Client: The target is a DUF551 domain-containing protein from Gammaproteobacteria.
Target sequence: MNWIEIKEKYPEQWLLVEADKAHTTPSKRRHLDRISVLEQCSDGSSAFKSYREILNVFPDREYYYVHTS
Starting nanobody: EVQLAESGGGLVEPGGSLRLSCAASGRIFRLLTMGWGRQAPGKQRELVATISSLGSTDYVDSVKGRFTISRDNAKNTVYLQMNSLKPEDTAVYYCNAGHGIDGTIEELSWGQGTQVTVSS

Here is the predicted structure of the unmutated complex.
């Protein structure tokens, strides 16, 4: 899914996501080309907690905790 | 880490059924893509079924309609219900945990395997 599709499917909530495909633009911004939703989180604190837990197991993967609004 | 333990294998006649279970440890089980792979004698291990953290499933064509993968995140357990078993399904079946893209899993962990033998 792209970010537009994710915001439509999961409005106004915290998510833990993984960038399955991403690239860095010439302006040094990270563009997320393909995104998987791992968890719908109840708040920012729980999203951050899940983010830290999975990053410890997969330190070379690209994860984000984000709010869709 | 994630430790995996398979069970439920055995000897069955063609057309029979088995249900495999995989007990997982670790707090991140709910966030992982889980799967079942198998390795027949003299063959490479192949992934046969996957289930995402949100419950989306995928199957190889040779098992579609016969096998069902499921998960219970409260019990940290993944299941494979195998129906209409054929001699070609004879293999060691392994539970797998990792990151899944497009119906594949990048390995974090595999279990020790459970033998499934289908013969008359």
């Amino acid at each position: 899914m792209n970010w537009i599709e994710i915001k439509e499917k999961y409005p106004e909530q915290w998510l833990l996501v993984e960038a399955d495909k991403a690239h860095t633009t010439p302006s040094k911004r990270r563009h997320l080309d393909r995104i998987s939703v791992l968890e719908q989180c109840s708040d920012g604190s729980s999203a951050f907690k899940s983010y830290r837990e999975i990053l410890n197991v997969f330190p070379d993967r690209e994860y984000y905790y984000v709010h869709t609004s | 880490e994630v430790q995996l333990a398979e069970s439920g294998g055995g000897l069955v006649e063609p057309g029979g059924s088995l249900r495999l279970s995989c007990a997982a440890s670790g707090r991140i089980f709910r966030l992982l893509t889980m799967g079942w792979g198998r390795q027949a004698p003299g063959k490479q291990r192949e992934l046969v079924a996957t289930i995402s953290s949100l419950g989306s499933t995928d199957y190889v064509d040779s098992v579609k309609g016969r096998f069902t993968i499921s998960r219970d995140n409260a019990k940290n357990t993944v299941y494979l219900q195998m129906n209409s078993l054929k001699p070609e399904d004879t293999a060691v079946y392994y539970c797998n945990a990792g990151h899944g893209i497009d119906g594949t899993i990048e390995e974090l962990s595999w279990g020790q395997g459970t033998q499934v033998t289908v013969s008359s």
Every structure and every binding effect discussed here is a computational prediction, not a laboratory measurement. To begin, what happens with H to R at position 99 together with I to M at position 101?

Consultant: This double mutant is predicted to improve binding, so both edits are carried into the new parent. Positions count straight along the chain, and these two lie in CDR3. H99 hydrogen-bonds to the target's E18 and rests against E18 and R61. R99 forms a salt bridge with E18 and also reaches F58, but its positive charge sits close to the target's R61. I101 only brushes the target's D20 and R34, and M101 only D20. In CDR2, the binder's L54 gains contact with the target's L38. With one attraction and one repulsion added at 99, the contacts don't show which edit helps.

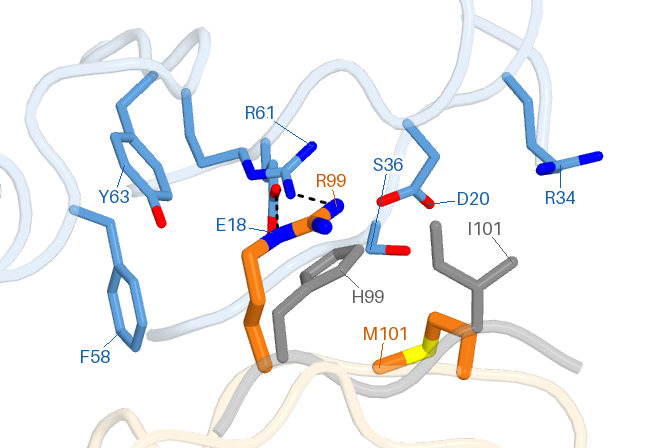
H to R at position 99 and I to M at position 101, near the target's E18, D20, F58 and R61; old side chains are gray, new ones orange and target residues blue. Here and below, any dashes link polar atoms that lie close in one sampled model; the text goes by what most predictions agree on, which may be fewer bonds.

Client: On that new parent, what does L to Y at position 31 do?

Consultant: It is predicted to impair binding, and the parent stays. L31, in CDR1, nestles against the target's L16, E39, S50 and I54. Y31 keeps all of these but E39, and adds E53 along with hydrogen bonds to S50 and E53. Around it, the binder's I28 swaps E53 for F58, and L108 lets go of V57. More hydrogen bonds don't bring a better prediction here, perhaps because a bulkier ring fits this spot less well than compact leucine.

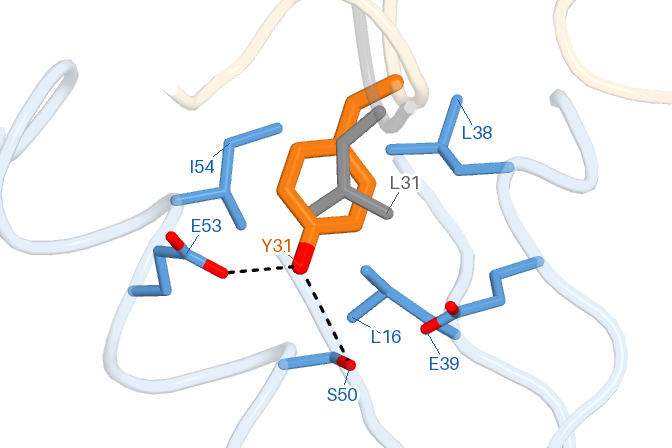
L to Y at position 31, with the target's L16, E39, S50, E53 and I54.

Client: Next, a pair: L to N at position 54 in CDR2 and E to Q at position 106 in CDR3.

Consultant: Together they are predicted to destabilize the complex severely, so neither is kept. In the parent, L54 lies against the target's V37 and L38, while E106 forms a salt bridge with the target's R61. Asparagine is polar where the target offers greasy side chains, and glutamine has no charge to offer R61. The model can't place this mutant reliably, so its new contacts can't be read, and the blame can't be divided between the two edits.

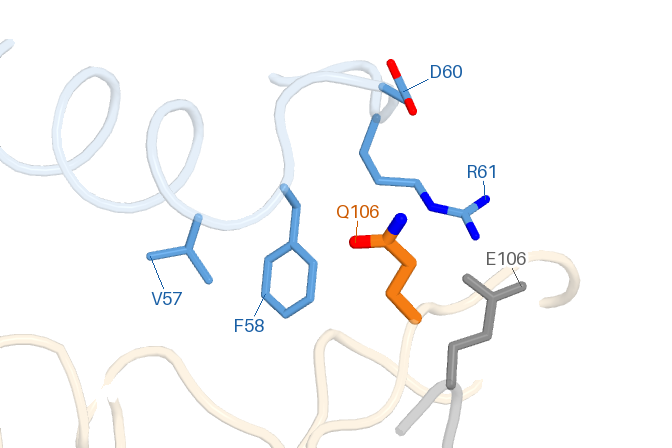
E to Q at position 106, laid onto the parent's pose, near the target's V57, F58 and R61.

Client: How does the parent respond to R to I at position 30?

Consultant: With a predicted loss; R30 remains. This CDR1 arginine forms salt bridges with the target's E39 and E53 and hydrogen-bonds to S50. I30 merely grazes L38 and E39. The binder's R27 and I28 pick up contacts with E53 and I54, but L32 loses F58 and E106 loses its salt bridge with R61. The likely reason is charge: isoleucine has none to set against two acidic residues.

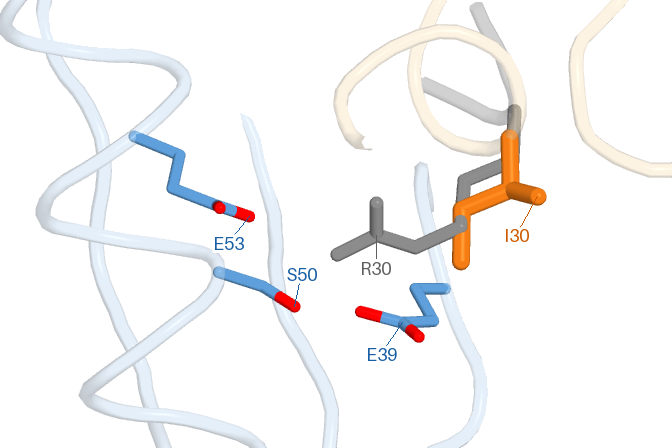
R to I at position 30, with the target's E39, S50 and E53.

Client: And two tyrosines at once, I to Y at position 28 and L to Y at position 54?

Consultant: The double mutant shows a large predicted loss, and the parent is unchanged. I28, in CDR1, sits against the target's E53 and V57; L54 covers V37 and L38. Both tyrosines are larger and more polar than the residues they replace, which may be too much for these surfaces. No reliable placement comes out of the model, so what the tyrosines touch is unknown, as is the share of the harm each one causes.

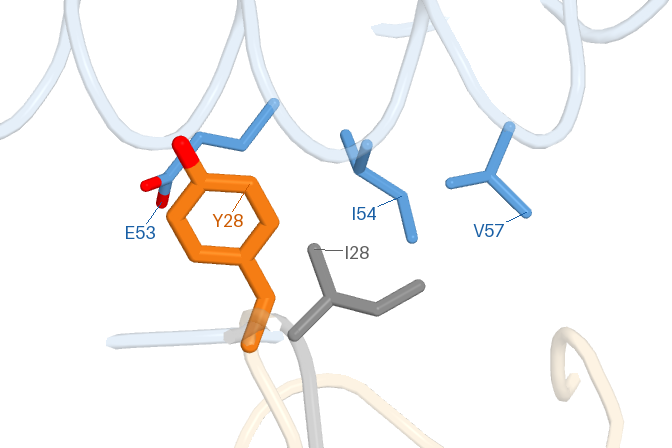
I to Y at position 28, laid onto the parent's pose, with the target's E53, I54 and V57.

Client: What about S to H at position 53, also in CDR2?

Consultant: This single edit is predicted to destabilize the complex by a wide margin, so S53 stays. The serine side chain hydrogen-bonds to the backbone of the target's L38. Histidine can also form hydrogen bonds, but it is much bulkier, and size is the probable problem where a small side chain sits so near the target's backbone. The mutant's pose is too uncertain to say what H53 contacts.

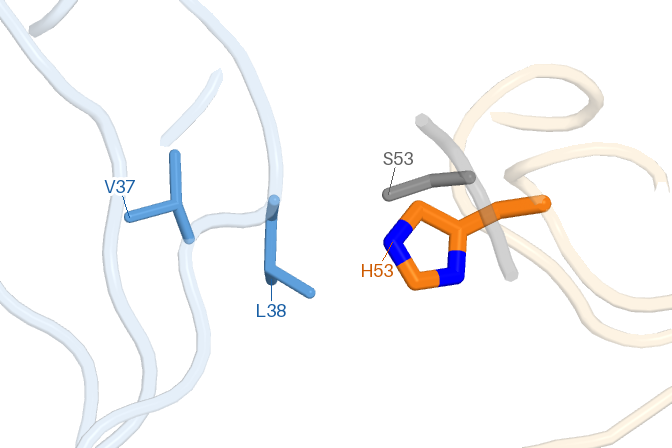
S to H at position 53, near the target's V37 and L38.

Client: Back in CDR3, M to S at position 101?

Consultant: Predicted binding is essentially unchanged, and the parent keeps M101. Both the methionine and the serine just skim the target's D20, with no firm contact in either case. Swapping a long, greasy side chain for a short, polar one therefore seems to matter little, presumably because the position sits at the margin of the interface.

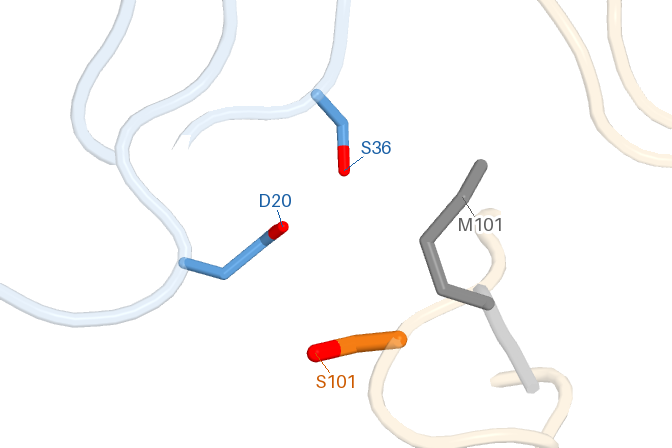
M to S at position 101, with the target's D20 and S36.

Client: Now R to E at position 99 with E to Y at position 106.

Consultant: Binding is predicted to be impaired drastically, and both edits are dropped. The parent's R99 forms a salt bridge with the target's E18 and lies against E18, F58 and R61; E106 forms its own salt bridge with R61. Glutamate at 99 would bring a negative charge towards the negative E18, and tyrosine at 106 gives up the charge that suits R61. The mutant's placement is unreliable, so these remain inferences about the pair, not about either edit alone.

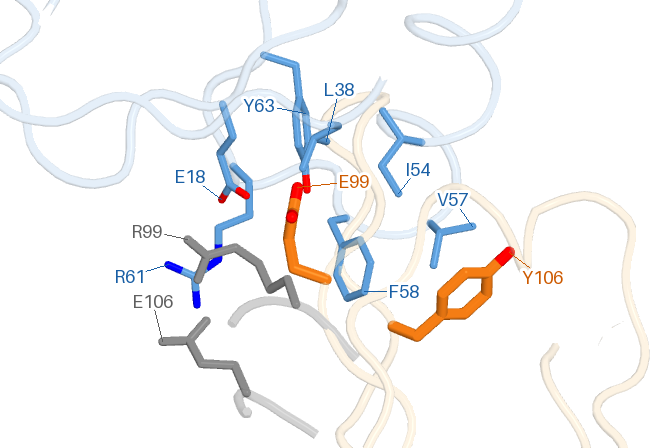
R to E at position 99 and E to Y at position 106, laid onto the parent's pose, near the target's E18, F58 and R61.

Client: A smaller change, then: L to V at position 32 in CDR1.

Consultant: Small as it is, it brings a predicted loss, and L32 is retained. Leucine and valine both sit against the target's F58. The differences appear elsewhere: R99 no longer lies against E18 or F58, and E106 loses its salt bridge with R61. Valine is shorter, so it probably covers F58 less fully, though the contacts don't prove that this causes the changes in CDR3.

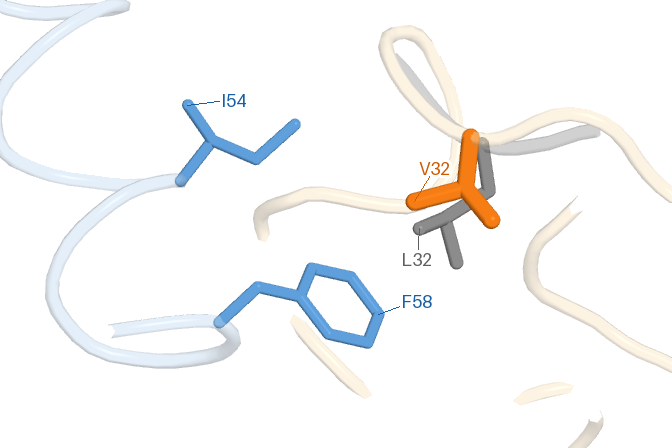
L to V at position 32, with the target's I54 and F58.

Client: Position 30 again, this time R to P?

Consultant: The proline mutant is predicted to bind less well than the parent, so the arginine stays. R30's salt bridges with the target's E39 and E53 and its hydrogen bond to S50 all vanish, and P30 makes no lasting contact with the target. As with isoleucine, the missing positive charge is the likeliest explanation.

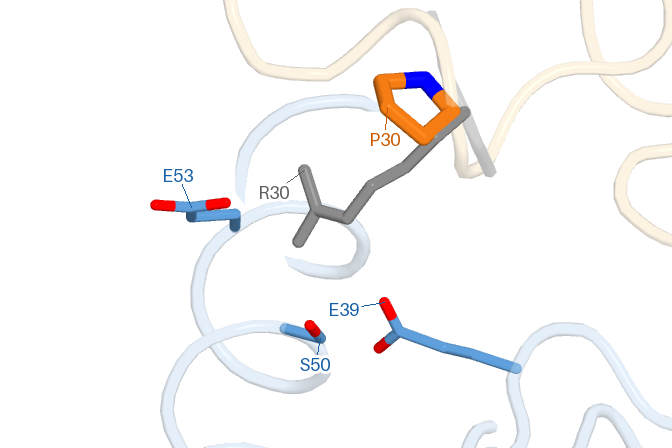
R to P at position 30, with the target's E39, S50 and E53.

Client: And R to Y at position 99?

Consultant: Tyrosine here is predicted to impair binding; the parent keeps R99. The arginine's salt bridge with the target's E18 disappears, as do its contacts with F58. Y99 does no more than touch the edge of R61, and the binder's L108 also loses the target's V57. Losing the link to E18 probably matters most.

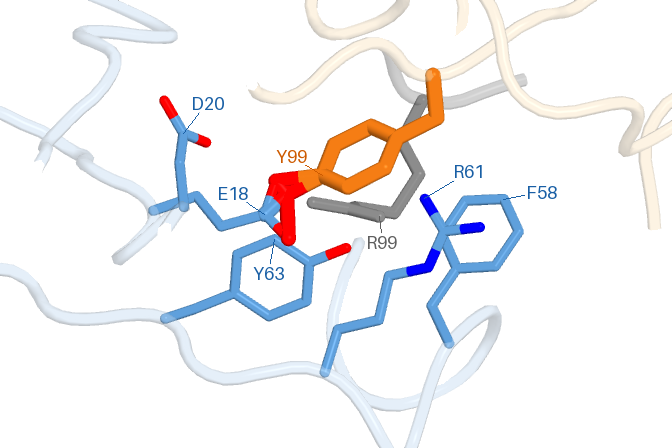
R to Y at position 99, near the target's E18, F58 and R61.

Client: What does G to T at position 103 do, further along CDR3?

Consultant: It is predicted to stabilize the complex, and T103 joins the parent. The contacts don't explain why. Neither G103 nor T103 holds any steady contact with the target. Elsewhere, the binder's I28 gains I54, while L54 loses L38, L108 loses V57, and E106 loses its salt bridge with R61. On contacts alone that looks like a net loss, so the predicted gain must rest on something they don't capture.

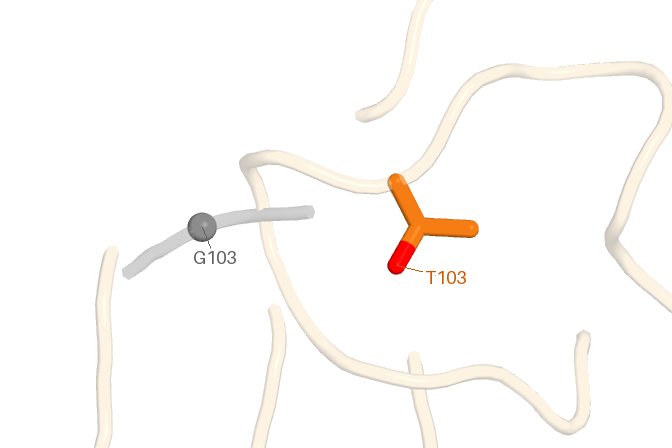
G to T at position 103, with the old binder laid onto the new pose; no target residue is close enough to be drawn.

Client: On this updated parent, try L to Y at position 32 together with D to A at position 102.

Consultant: The pair produces a large predicted loss, and the parent stands. Y32 still rests against the target's F58, as L32 does. D102, in CDR3, forms a salt bridge with the target's R34, and A102 has no steady contact at all. The binder's R99 also loses its salt bridge with E18, although L54 regains L38. Removing the negative charge opposite R34 may well contribute, but the two edits aren't tested apart.

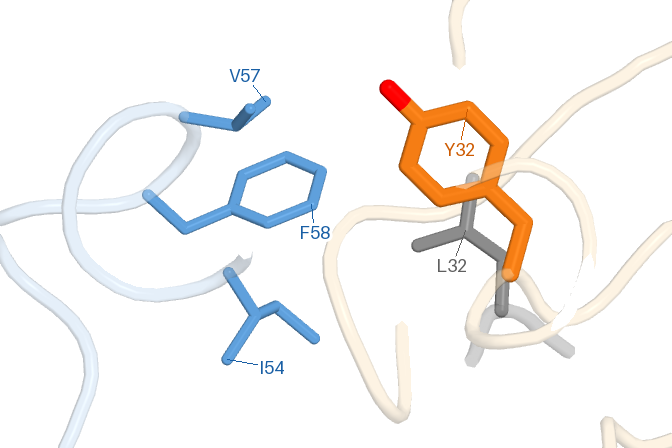
L to Y at position 32, with the target's I54, V57 and F58.

Client: Next, L to Y at position 31 alongside L to W at position 54.

Consultant: Together they are predicted to destabilize the complex strongly, so both leucines remain. L31 lies against the target's L16, E39 and I54, and L54 against V37. On the earlier parent, Y31 alone brings a milder predicted loss, which hints that W54 adds harm, perhaps through its size. The parent has changed since then, though, and this mutant has no trustworthy placement, so the hint is weak.

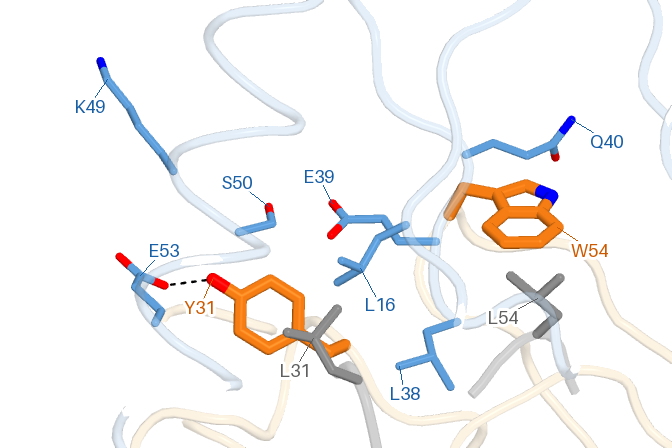
L to Y at position 31 and L to W at position 54, near the target's L16, L38, E39, S50 and E53.

Client: And R to H at position 30 with L to E at position 54?

Consultant: Predicted binding falls sharply, and neither edit is adopted. H30 keeps only a hydrogen bond to the target's E39, losing E53 and S50. E54 has no steady partner where L54 touches V37. The whole binder shifts: R27 moves against K49 and S50, and its backbone hydrogen-bonds to E53, while I28 loses V57 and L31 loses L16 and E39. A charged side chain is a poor match for greasy V37, but the damage can't be assigned to one edit.

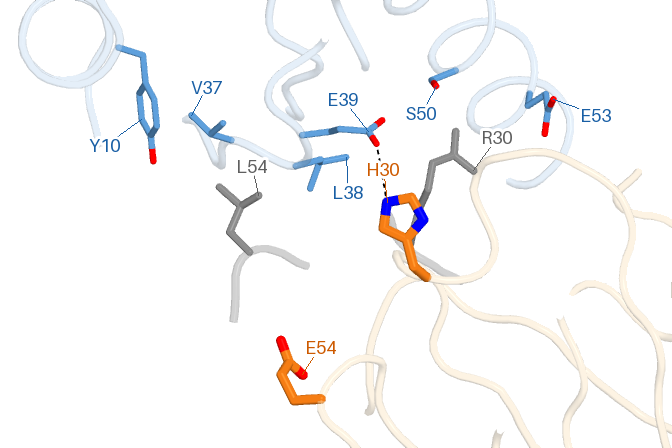
R to H at position 30 and L to E at position 54, near the target's V37, L38, E39, S50 and E53.

Client: Does L to W at position 31 behave differently from tyrosine there?

Consultant: No, it too is predicted to impair binding, and L31 stays. W31 actually touches more of the target: L16, L38, S50, E53 and I54, plus a hydrogen bond to E39. Its neighbours pay for it, since I28 loses E53 and I54, and L32 loses F58, with only L54 gaining L38. Tryptophan's bulk probably crowds the rest of CDR1 off its partners.

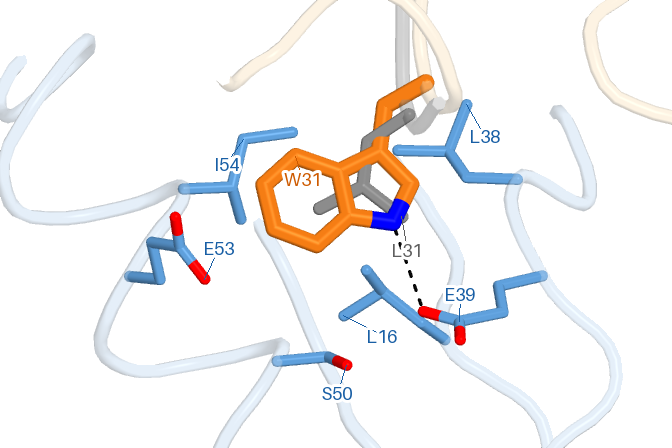
L to W at position 31, with the target's L16, L38, E39, S50, E53 and I54.

Client: Now R to H at position 99, which puts the starting residue back.

Consultant: A predicted gain: this mutant becomes the new parent, with M101 and T103 still in place. R99 has its salt bridge with the target's E18 but sits near R61 with the same charge. H99 hydrogen-bonds to both E18 and R61 and lies against F58 and R61. Nearby, L31 gains S50 and L54 gains L38. Easing the repulsion from R61 while keeping a link to E18 is the likely benefit.

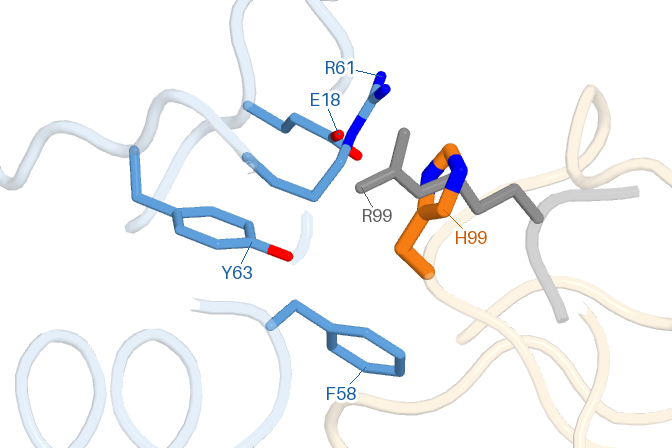
R to H at position 99, with the old binder laid onto the new pose, near the target's E18, F58 and R61.

Client: Right beside it, G to K at position 98?

Consultant: Lysine is predicted to weaken binding, so G98 is kept. The glycine just grazes the target's F58; K98 finds no steady contact, and the binder's L31 loses S50. Those are small differences and don't fully account for the result. A long, charged side chain in place of none may simply be hard to fit here.

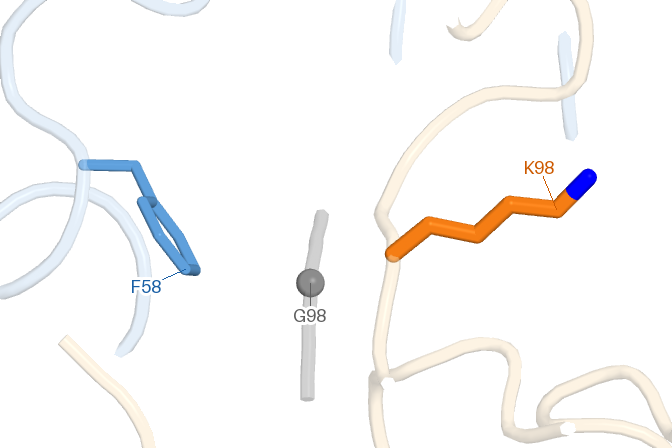
G to K at position 98, near the target's F58.

Client: And L to H at position 54, on its own?

Consultant: That single edit carries a large predicted loss, and the parent keeps L54. The leucine's contacts with the target's V37 and L38 are gone, and H54 makes no steady ones. The effects spread into CDR1: R30 loses its salt bridge with E53 and its hydrogen bond to S50, which R27 takes up instead, and L31 loses L16. Histidine is more polar than leucine, so it likely suits this greasy patch poorly.

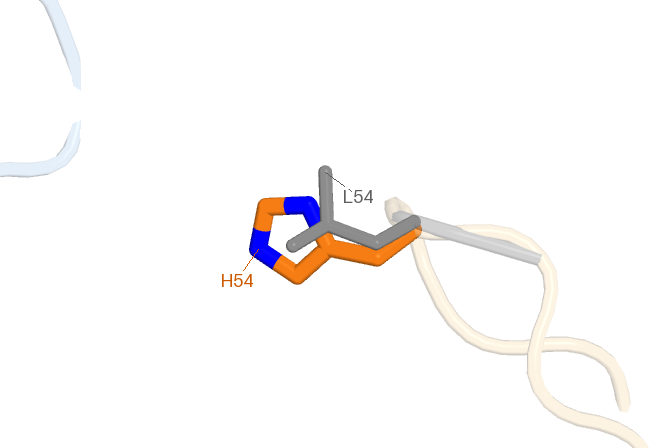
L to H at position 54, with the old binder laid onto the new pose; no target residue is close enough to be drawn.

Client: So which design is the overall best?

Consultant: The mutant with H99, M101 and T103. Since H99 is also the starting residue, it differs from the start only by I to M at position 101 and G to T at position 103. It is predicted to improve binding greatly over the start, though its interface is modelled with only moderate confidence, and whether it really binds is unknown.
Best design: EVQLAESGGGLVEPGGSLRLSCAASGRIFRLLTMGWGRQAPGKQRELVATISSLGSTDYVDSVKGRFTISRDNAKNTVYLQMNSLKPEDTAVYYCNAGHGMDTTIEELSWGQGTQVTVSS

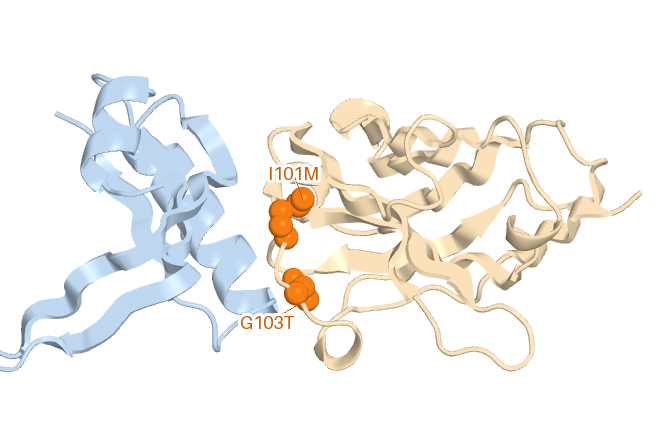
The whole complex of the best design, target in pale blue and binder in pale orange, with the side chains that differ from the start as orange spheres.

Client: What, then, does this target want from a binder?

Consultant: The predictions favor a greasy core ringed by matched charges. In CDR1, position 30 wants arginine, facing the target's E39, E53 and S50; isoleucine and proline each cost predicted binding, and histidine fails in a pair. Position 31 wants leucine, since both larger aromatics fare worse despite making new contacts. Position 32 also favors leucine against F58: valine alone is worse, while tyrosine is tested only alongside another edit.

In CDR2, position 54 calls for leucine against V37 and L38. Every replacement there comes with a large predicted loss, but only histidine is tested alone. Position 53 favors small serine, linked to the backbone of L38, over histidine.

In CDR3, position 99 favors a side chain that can link to E18 without pushing against R61. Histidine does this best, arginine comes next, and tyrosine is worse than arginine. An acid there is best avoided, though glutamate is tested only in a pair. Aspartate at 102 pairs with R34 and is worth keeping, even with the target's D20 close by, but its removal is never isolated. Position 98 favors glycine over lysine.

Some positions stay open. I28 and E106 are changed only within pairs, and the best design does without the salt bridge between E106 and R61. Position 101 tolerates serine as well as methionine, and threonine at 103 helps for reasons the contacts don't reveal.

The wider lesson is to avoid polar or charged side chains against V37 and L38, bulk at 31 and 53, and the loss of positive charge at 30. Counting contacts is not enough: an edit can add its own and still be predicted to impair binding when its neighbours lose theirs.